Interviewer: The target is a transposase IS111A/IS1328/IS1533 N-terminal domain-containing protein from a Nitrososphaeria archaeon, possibly just one domain of it.

Target sequence: MSRAVYVDTSRTSINGKRRKKPHVVYDGERIFQINKLTKLKSVNEVFIYTLFPEIYEEVLELLKRNIRIYLVRNTRILKKLRLENNMKKSDENDAVILSKISRDGSRLLTIQEVEKKDVAKKIVNLLLR

Starting nanobody, numbered sequentially along the chain like the target: QVQLQESGGGLVQAGGSLRLSCAASRSLSSKYNLNWYRQPPGMQRELVATILSSGNILYADSVKGRFTISRDRARNTVYLQMNSLKPEDTGVYYCNAQHSSLDADSNDDYWGQGTQVTVSS

Folding the sequences together gives this model.
């Protein structure tokens, strides 16, 4: 029915080249790795704490599929929650910690705002050629 | 193909301890998460503890500080040490080996048959 996942997102690379650090996904039951967010199946809601420029296109594709994407309002809470839960810093722990943030602690991303960011990124990339 | 077999379940009084074992029929690669799930009576199965393919260990909030997951690579065995047991820990406990990546072409998600744990008050 309704399925939410919590994702510690990763850049594809520092210079746009793909690296061996995939996104880490927690679905409330299991922890997975995926190379692209577009590989998520049967998901209605995605919670993230970082919206990297490298993932704007992946995020846009999910938004166009009518998947709701929530961005954490205050990332400082992650450190606090890790300490409260006796967790070390790791991609896996951060994905689980996302599931402990109340919905009031996140905001819904819109297609329009991410499209603007993606266009701005592409313009900057062209100017720096 | 891998077969998983749990053992060590039983009846125990609240406050007691049990150690569950999960023997694998052959070695599993480091690409697998090793999990313990439980299914309380009349409820959905829930994750209890995991050793992730990265080596990181996670516990459900309800068992933190009381349960310890570990593995013996030489014996292809995963353990769950359960201390300070409570009646709400009652259920069927399942061992599971799950490929850590959704990008893999494998449907190598292996489950044991389960072992009953009953904690009396």
């Amino acid at each position: 029915m309704s399925r939410a996942v919590y994702v510690d997102t990763s850049r594809t690379s520092i210079n746009g080249k793909r690296r061996k650090k995939p996104h880490v996904v927690y679905d409330g039951e299991r922890i997975f790795q995926i190379n692209k967010l577009t590989k998520l199946k049967s998901v209605n809601e995605v919670f993230i704490y970082t919206l990297f420029p490298e993932i704007y296109e992946e995020v846009l594709e999910l938004l166009k599929r009518n998947i709701r994407i929530y961005l954490v309002r205050n990332t400082r809470i992650l450190k606090k929650l890790r300490l409260e839960n006796n967790m070390k810093k790791s991609d896996e722990n951060d994905a689980v910690i996302l599931s402990k943030i109340s919905r009031d602690g996140s905001r819904l991303l819109t297609i329009q705002e991410v499209e603007k960011k993606d266009v701005a990124k592409k313009i900057v990339n062209l100017l720096l050629r | 193909q891998v077969q998983l077999q749990e053992s060590g379940g039983g009846l125990v009084q609240a406050g007691g301890s049990l150690r569950l074992s999960c023997a694998a029929s052959r070695s599993l690669s480091s690409k697998y998460n090793l999990n313990w799930y439980r299914q309380p009576p009349g409820m959905q199965r829930e994750l209890v503890a995991t050793i992730l393919s990265s080596g990181n260990i996670l516990y459900a909030d309800s068992v933190k500080g009381r349960f310890t997951i570990s593995r013996d690579r030489a014996r292809n065995t995963v353990y769950l040490q359960m201390n300070s047991l409570k009646p709400e820990d009652t259920g069927v406990y399942y061992c599971n080996a799950q490929h850590s990546s959704l990008d893999a072409d494998s449907n190598d998600d292996y489950w044991g048959q389960g072992t009953q744990v009953t904690v009396s008050s």

Designer: Every structure and every outcome here is computed from modelled interfaces; none of it has been measured in an experiment.

Interviewer: With the starting design as the reference, the first candidate carries L58I, in CDR2. How does it do?

Designer: It ranks about level, so the reference stays. The binder's L58 packs on the target's I31, in a strand. I58 packs instead on E92, in a neighbouring helix. Leucine and isoleucine are similarly sized and both greasy, which probably explains the small effect.

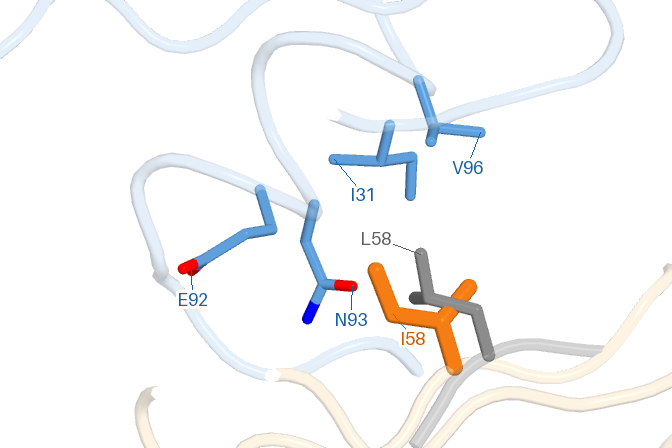
L58I in close-up, with the old side chain gray, the new one orange, and target residues I31, E92, N93 and V96 blue. Here and below, any dashes link polar atoms that lie close in one sampled model; the discussion ignores those that don't recur across predictions.

Interviewer: The next candidate is N56S, also in CDR2.

Designer: Predicted binding is weaker, and the substitution is dropped. In the reference, N56 hydrogen-bonds to the target's S90 and N93. The model can't place S56 reliably, so there is no new contact to compare. Serine is shorter, and may simply not reach as well.

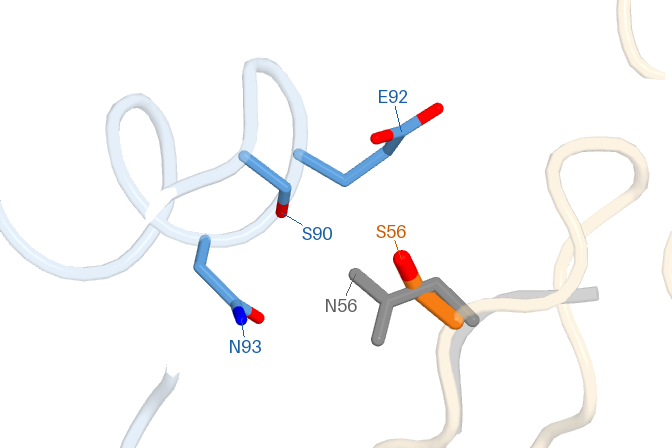
N56S in close-up, beside target residues S90, E92 and N93.

Interviewer: What about N33R, in CDR1?

Designer: This one scores below the reference, which is kept. N33 uses its side chain to hydrogen-bond to the backbone of the target's I31. The position of R33 is too uncertain to read. Arginine can also hydrogen-bond, so its much greater size or its charge is the likelier problem.

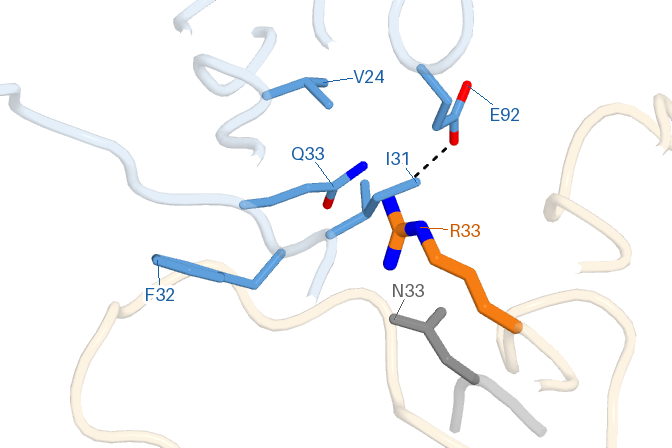
N33R in close-up, beside target residues V24, I31, F32, Q33 and E92.

Interviewer: Back in CDR2, the candidate is S54N.

Designer: Predicted affinity is lower, so S54 remains. It hydrogen-bonds to the target's E92, and the model offers no dependable pose for N54. Asparagine is polar too, so polarity alone doesn't seem to be enough; its extra bulk may be what hurts.

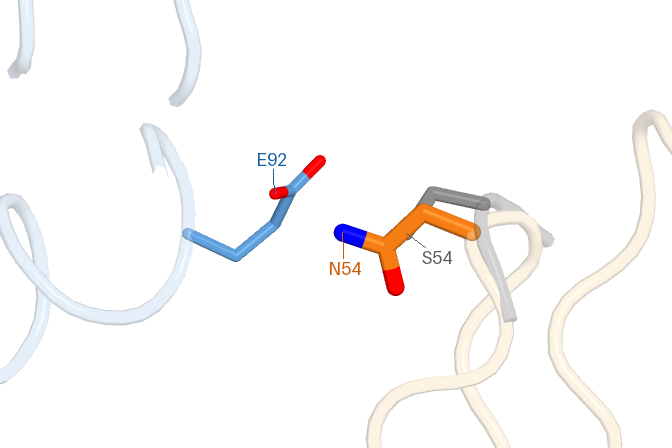
S54N in close-up, beside target residue E92.

Interviewer: Two positions earlier, there is L52M.

Designer: No real change in rank, and the reference stands. L52 packs on the target's I31 and E92, and M52 does the same. One contact disappears elsewhere: the binder's D103 no longer packs on the target's I34. Methionine is about as large and greasy as leucine, which fits the near tie.

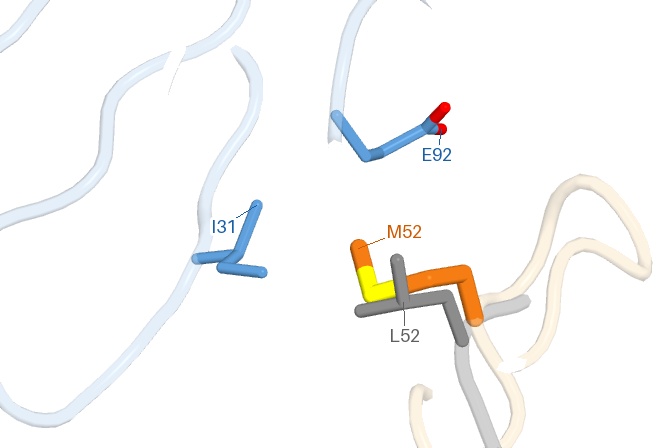
L52M in close-up, beside target residues I31 and E92.

Interviewer: Same position, now L52G.

Designer: The candidate ranks worse and isn't carried forward. Glycine has no side chain with which to replace leucine's packing on I31 and E92, and that loss is the probable cause. The model's placement of G52 is itself unreliable.

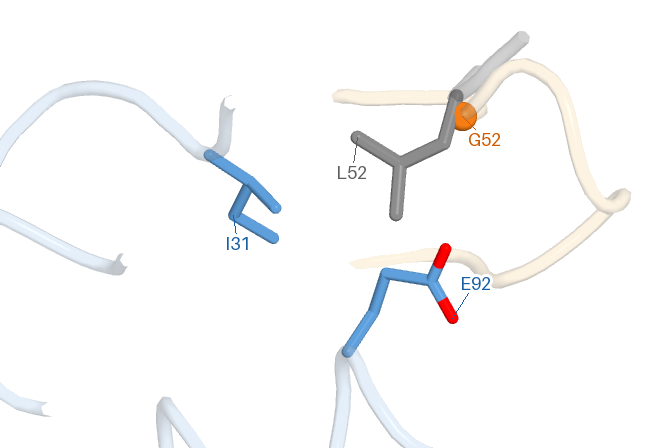
L52G in close-up, beside target residues I31 and E92.

Interviewer: And L52V?

Designer: Predicted binding is stronger, so V52 joins the reference. It packs on the same two target residues as L52 did, I31 and E92, while the binder's L58 now also packs on E92. Those contacts don't fully explain the gain. Perhaps the smaller side chain lets its neighbour settle closer.

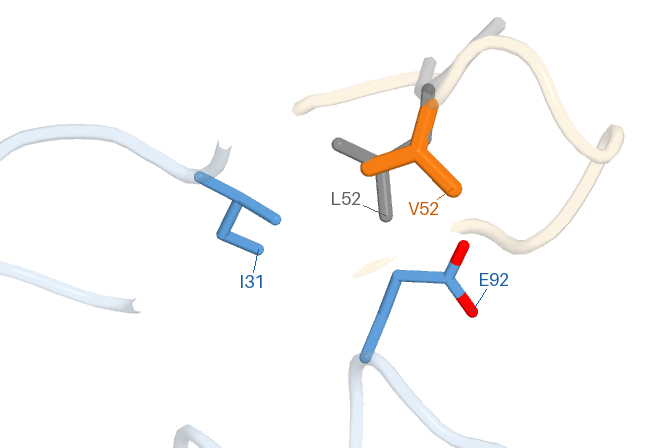
L52V in close-up, beside target residues I31 and E92.

Interviewer: The next candidate joins two substitutions, N56K/S100T, one in CDR2 and one in CDR3.

Designer: It falls far below the reference, and both are dropped. Before the change, N56 hydrogen-bonds to the target's S90, and S100 pairs backbone to backbone with Q33, in the strand. Neither new residue has a trustworthy pose. Since the two arrive together, the predictions can't say which does the harm.

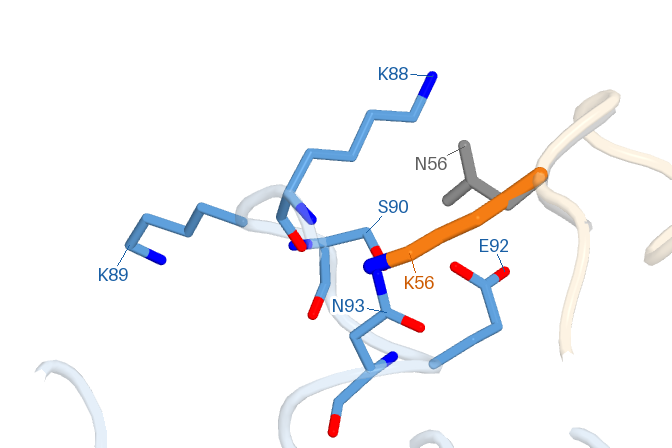
N56K in close-up, laid onto the earlier design's pose, beside target residues K88, K89, S90, E92 and N93.

Interviewer: Then L58N, on the reference with V52.

Designer: Predicted affinity is much lower, and L58 stays. In this reference it packs on the target's I31, E92 and V96. N58 can't be placed with confidence. Asparagine is close to leucine in size but polar, so the likely cost is a greasy contact lost.

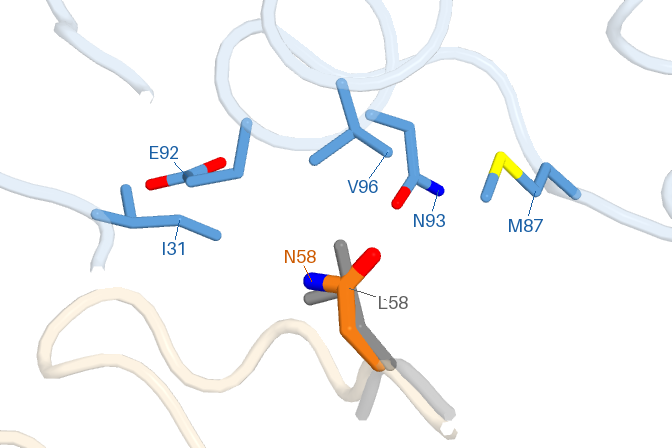
L58N in close-up, beside target residues I31, M87, E92, N93 and V96.

Interviewer: Another pair, this time adjacent in CDR3: S101F/L102V.

Designer: The pair ranks better, and both substitutions are carried forward. S101 has almost no contact with the target, only a slight one with Q33; F101 packs on P22, Q33 and N35. V102 keeps the packing on F32 and the backbone pairing with Q33, but gives up L102's packing on I34. S100 also gains a hydrogen bond to Q33. The new aromatic surface may well help, though the two effects can't be separated.

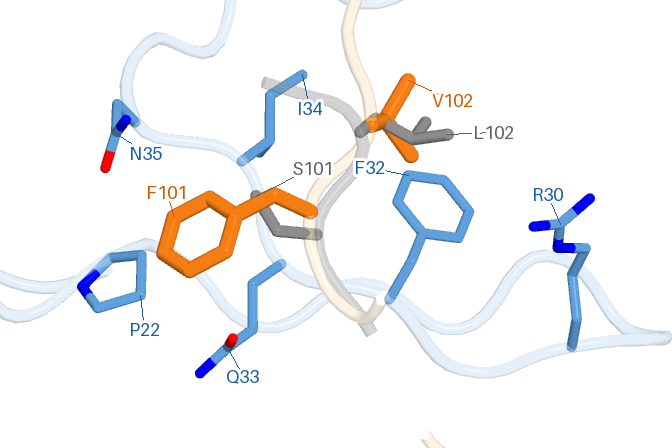
S101F/L102V in close-up, beside target residues P22, R30, F32, Q33, I34 and N35.

Interviewer: Now L58F/S100N, again spanning CDR2 and CDR3.

Designer: Predicted binding is far weaker, so neither is kept. L58 packs on the target's I31, E92 and N93, whereas F58 packs on I31 and V96. N100 retains the backbone pairing with Q33 but loses the additional hydrogen bond S100 makes there. Either change could be costly, and this candidate doesn't tell them apart.

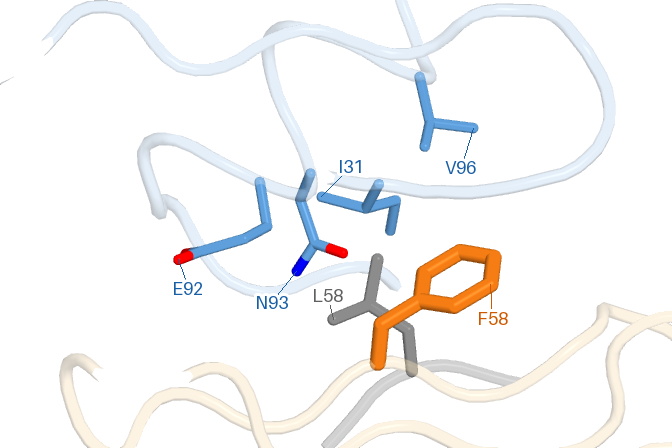
L58F in close-up, beside target residues I31, E92, N93 and V96.

Interviewer: CDR1 again, with N33L.

Designer: It scores far below the reference, and N33 remains. Leucine's side chain can't form the hydrogen bond that asparagine's makes to the backbone of I31, which plausibly accounts for the drop. No firm pose exists for L33.

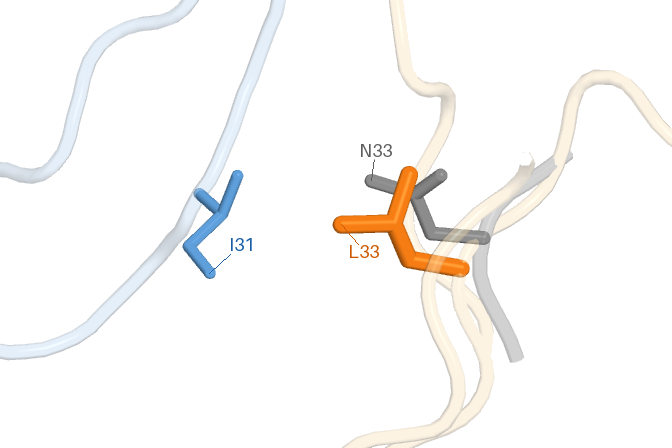
N33L in close-up, beside target residue I31.

Interviewer: And S54A?

Designer: Worse in rank, so S54 is retained. Serine's hydrogen bond to the target's E92 goes, and A54 makes no lasting contact with the target. Alanine is small but lacks the hydroxyl group, so the lost polar contact is the natural suspect.

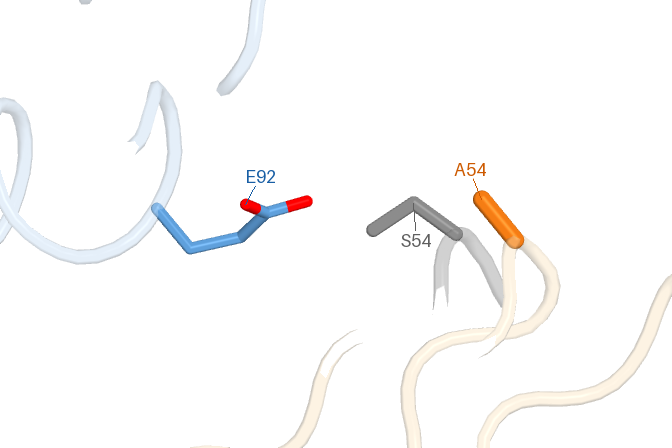
S54A in close-up, beside target residue E92.

Interviewer: Position 56 returns with N56V.

Designer: Predicted affinity is higher, and V56 enters the reference. N56 hydrogen-bonds to the target's E92 at this stage; V56 packs on it instead. Around it, contacts rearrange. The binder's Y37 swaps a hydrogen bond to the backbone of E29 for others to E29 and R30, and L47 now packs on E29. In exchange, R45's salt bridge with E29 and L58's packing on E92 are lost. Valine may gain by packing against the nonpolar part of E92's side chain, but the wider shift leaves the cause unsettled.

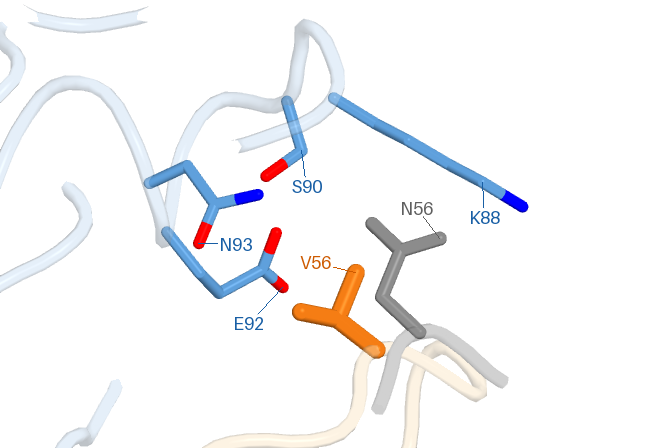
N56V in close-up, beside target residues K88, S90, E92 and N93.

Interviewer: With V56 in place, the candidate is L58V.

Designer: Predicted binding is much weaker, and L58 stays. V58 still packs on the target's I31, so that contact alone doesn't explain the fall. Elsewhere, Y37's hydrogen bonds to E29 and R30 and L47's packing on E29 vanish, although R45 regains its salt bridge with E29. Valine is smaller than leucine and may fill the space less well.

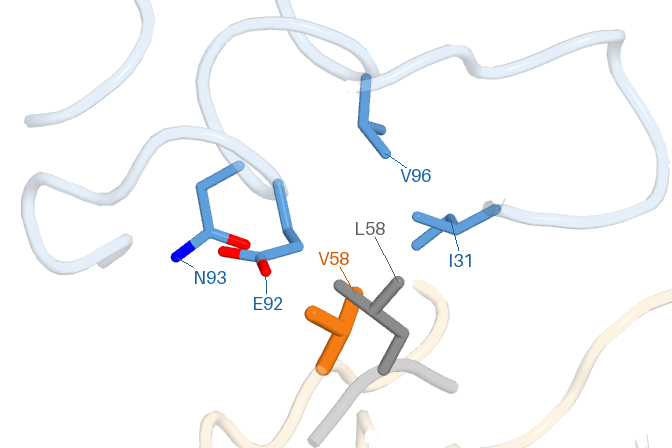
L58V in close-up, beside target residues I31, E92, N93 and V96.

Interviewer: In CDR3, there is S100E.

Designer: It ranks far worse, so S100 is kept. Serine makes two kinds of hydrogen bond to the target's Q33, one of them backbone to backbone. E100 has no reliable pose. Glutamate is larger and charged, and either trait could disturb this close pairing.

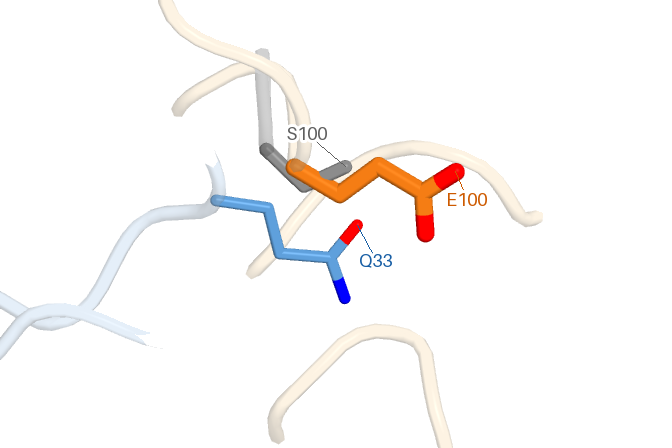
S100E in close-up, beside target residue Q33.

Interviewer: And Q98Y, also in CDR3?

Designer: This candidate scores above the reference and replaces it. Q98 packs on the target's R30 and hydrogen-bonds through its side chain to the backbone of I31. Y98 keeps both contacts and adds packing on F32, while V102 gains packing on I34. Tyrosine pairs an aromatic ring with a polar group, which would suit this mixed patch.

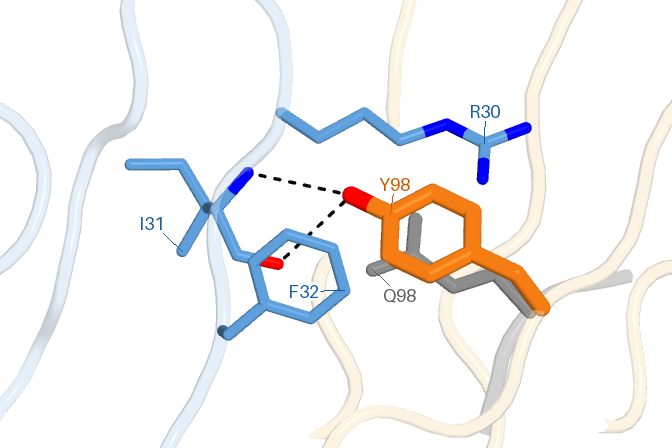
Q98Y in close-up, beside target residues R30, I31 and F32.

Interviewer: Which design ends up best overall?

Designer: The one carrying L52V, S101F/L102V, N56V and Q98Y together. It ranks far above the starting design.

Final sequence: QVQLQESGGGLVQAGGSLRLSCAASRSLSSKYNLNWYRQPPGMQRELVATIVSSGVILYADSVKGRFTISRDRARNTVYLQMNSLKPEDTGVYYCNAYHSFVDADSNDDYWGQGTQVTVSS

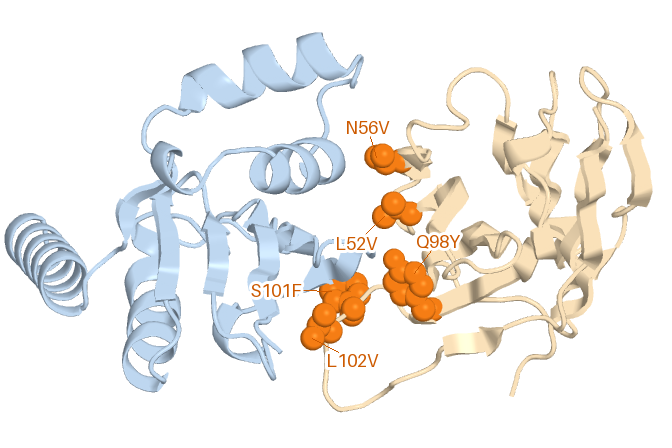
The whole final complex, with the target pale blue, the binder pale orange, and side chains that differ from the start as orange spheres.

Interviewer: So what does this target want from a binder?

Designer: The predictions favor a binder that lines up with the strand from I31 to I34 and also reaches E92 on the neighbouring helix.

In CDR2, position 52 favors a modest greasy side chain: valine ranks best, leucine and methionine are close to each other, and glycine does worse. Position 56 also favors valine over asparagine, with serine worse still; lysine appears only in a poor pair. At 58, leucine is the safe choice. Isoleucine ties with it in the starting design, but asparagine and, in a later reference, valine cost a great deal. Phenylalanine is tested only alongside S100N, so its own effect is unknown. Position 54 favors serine, since both alanine and the bulkier asparagine rank lower.

In CDR1, N33 is best left alone: leucine and arginine both lose out.

In CDR3, tyrosine at 98 is favored for combining ring packing with a hydrogen bond. S100 should stay small and polar beside Q33; glutamate clearly hurts, while threonine and asparagine are seen only in losing pairs. Phenylalanine at 101 with valine at 102 is favored as a pair, with the credit unassigned.

The things to avoid are polar groups at 58, lost hydrogen bonds at 33 and 54, and bulk or charge at 100. All of this remains a set of predictions, and whether the final design truly binds is unknown.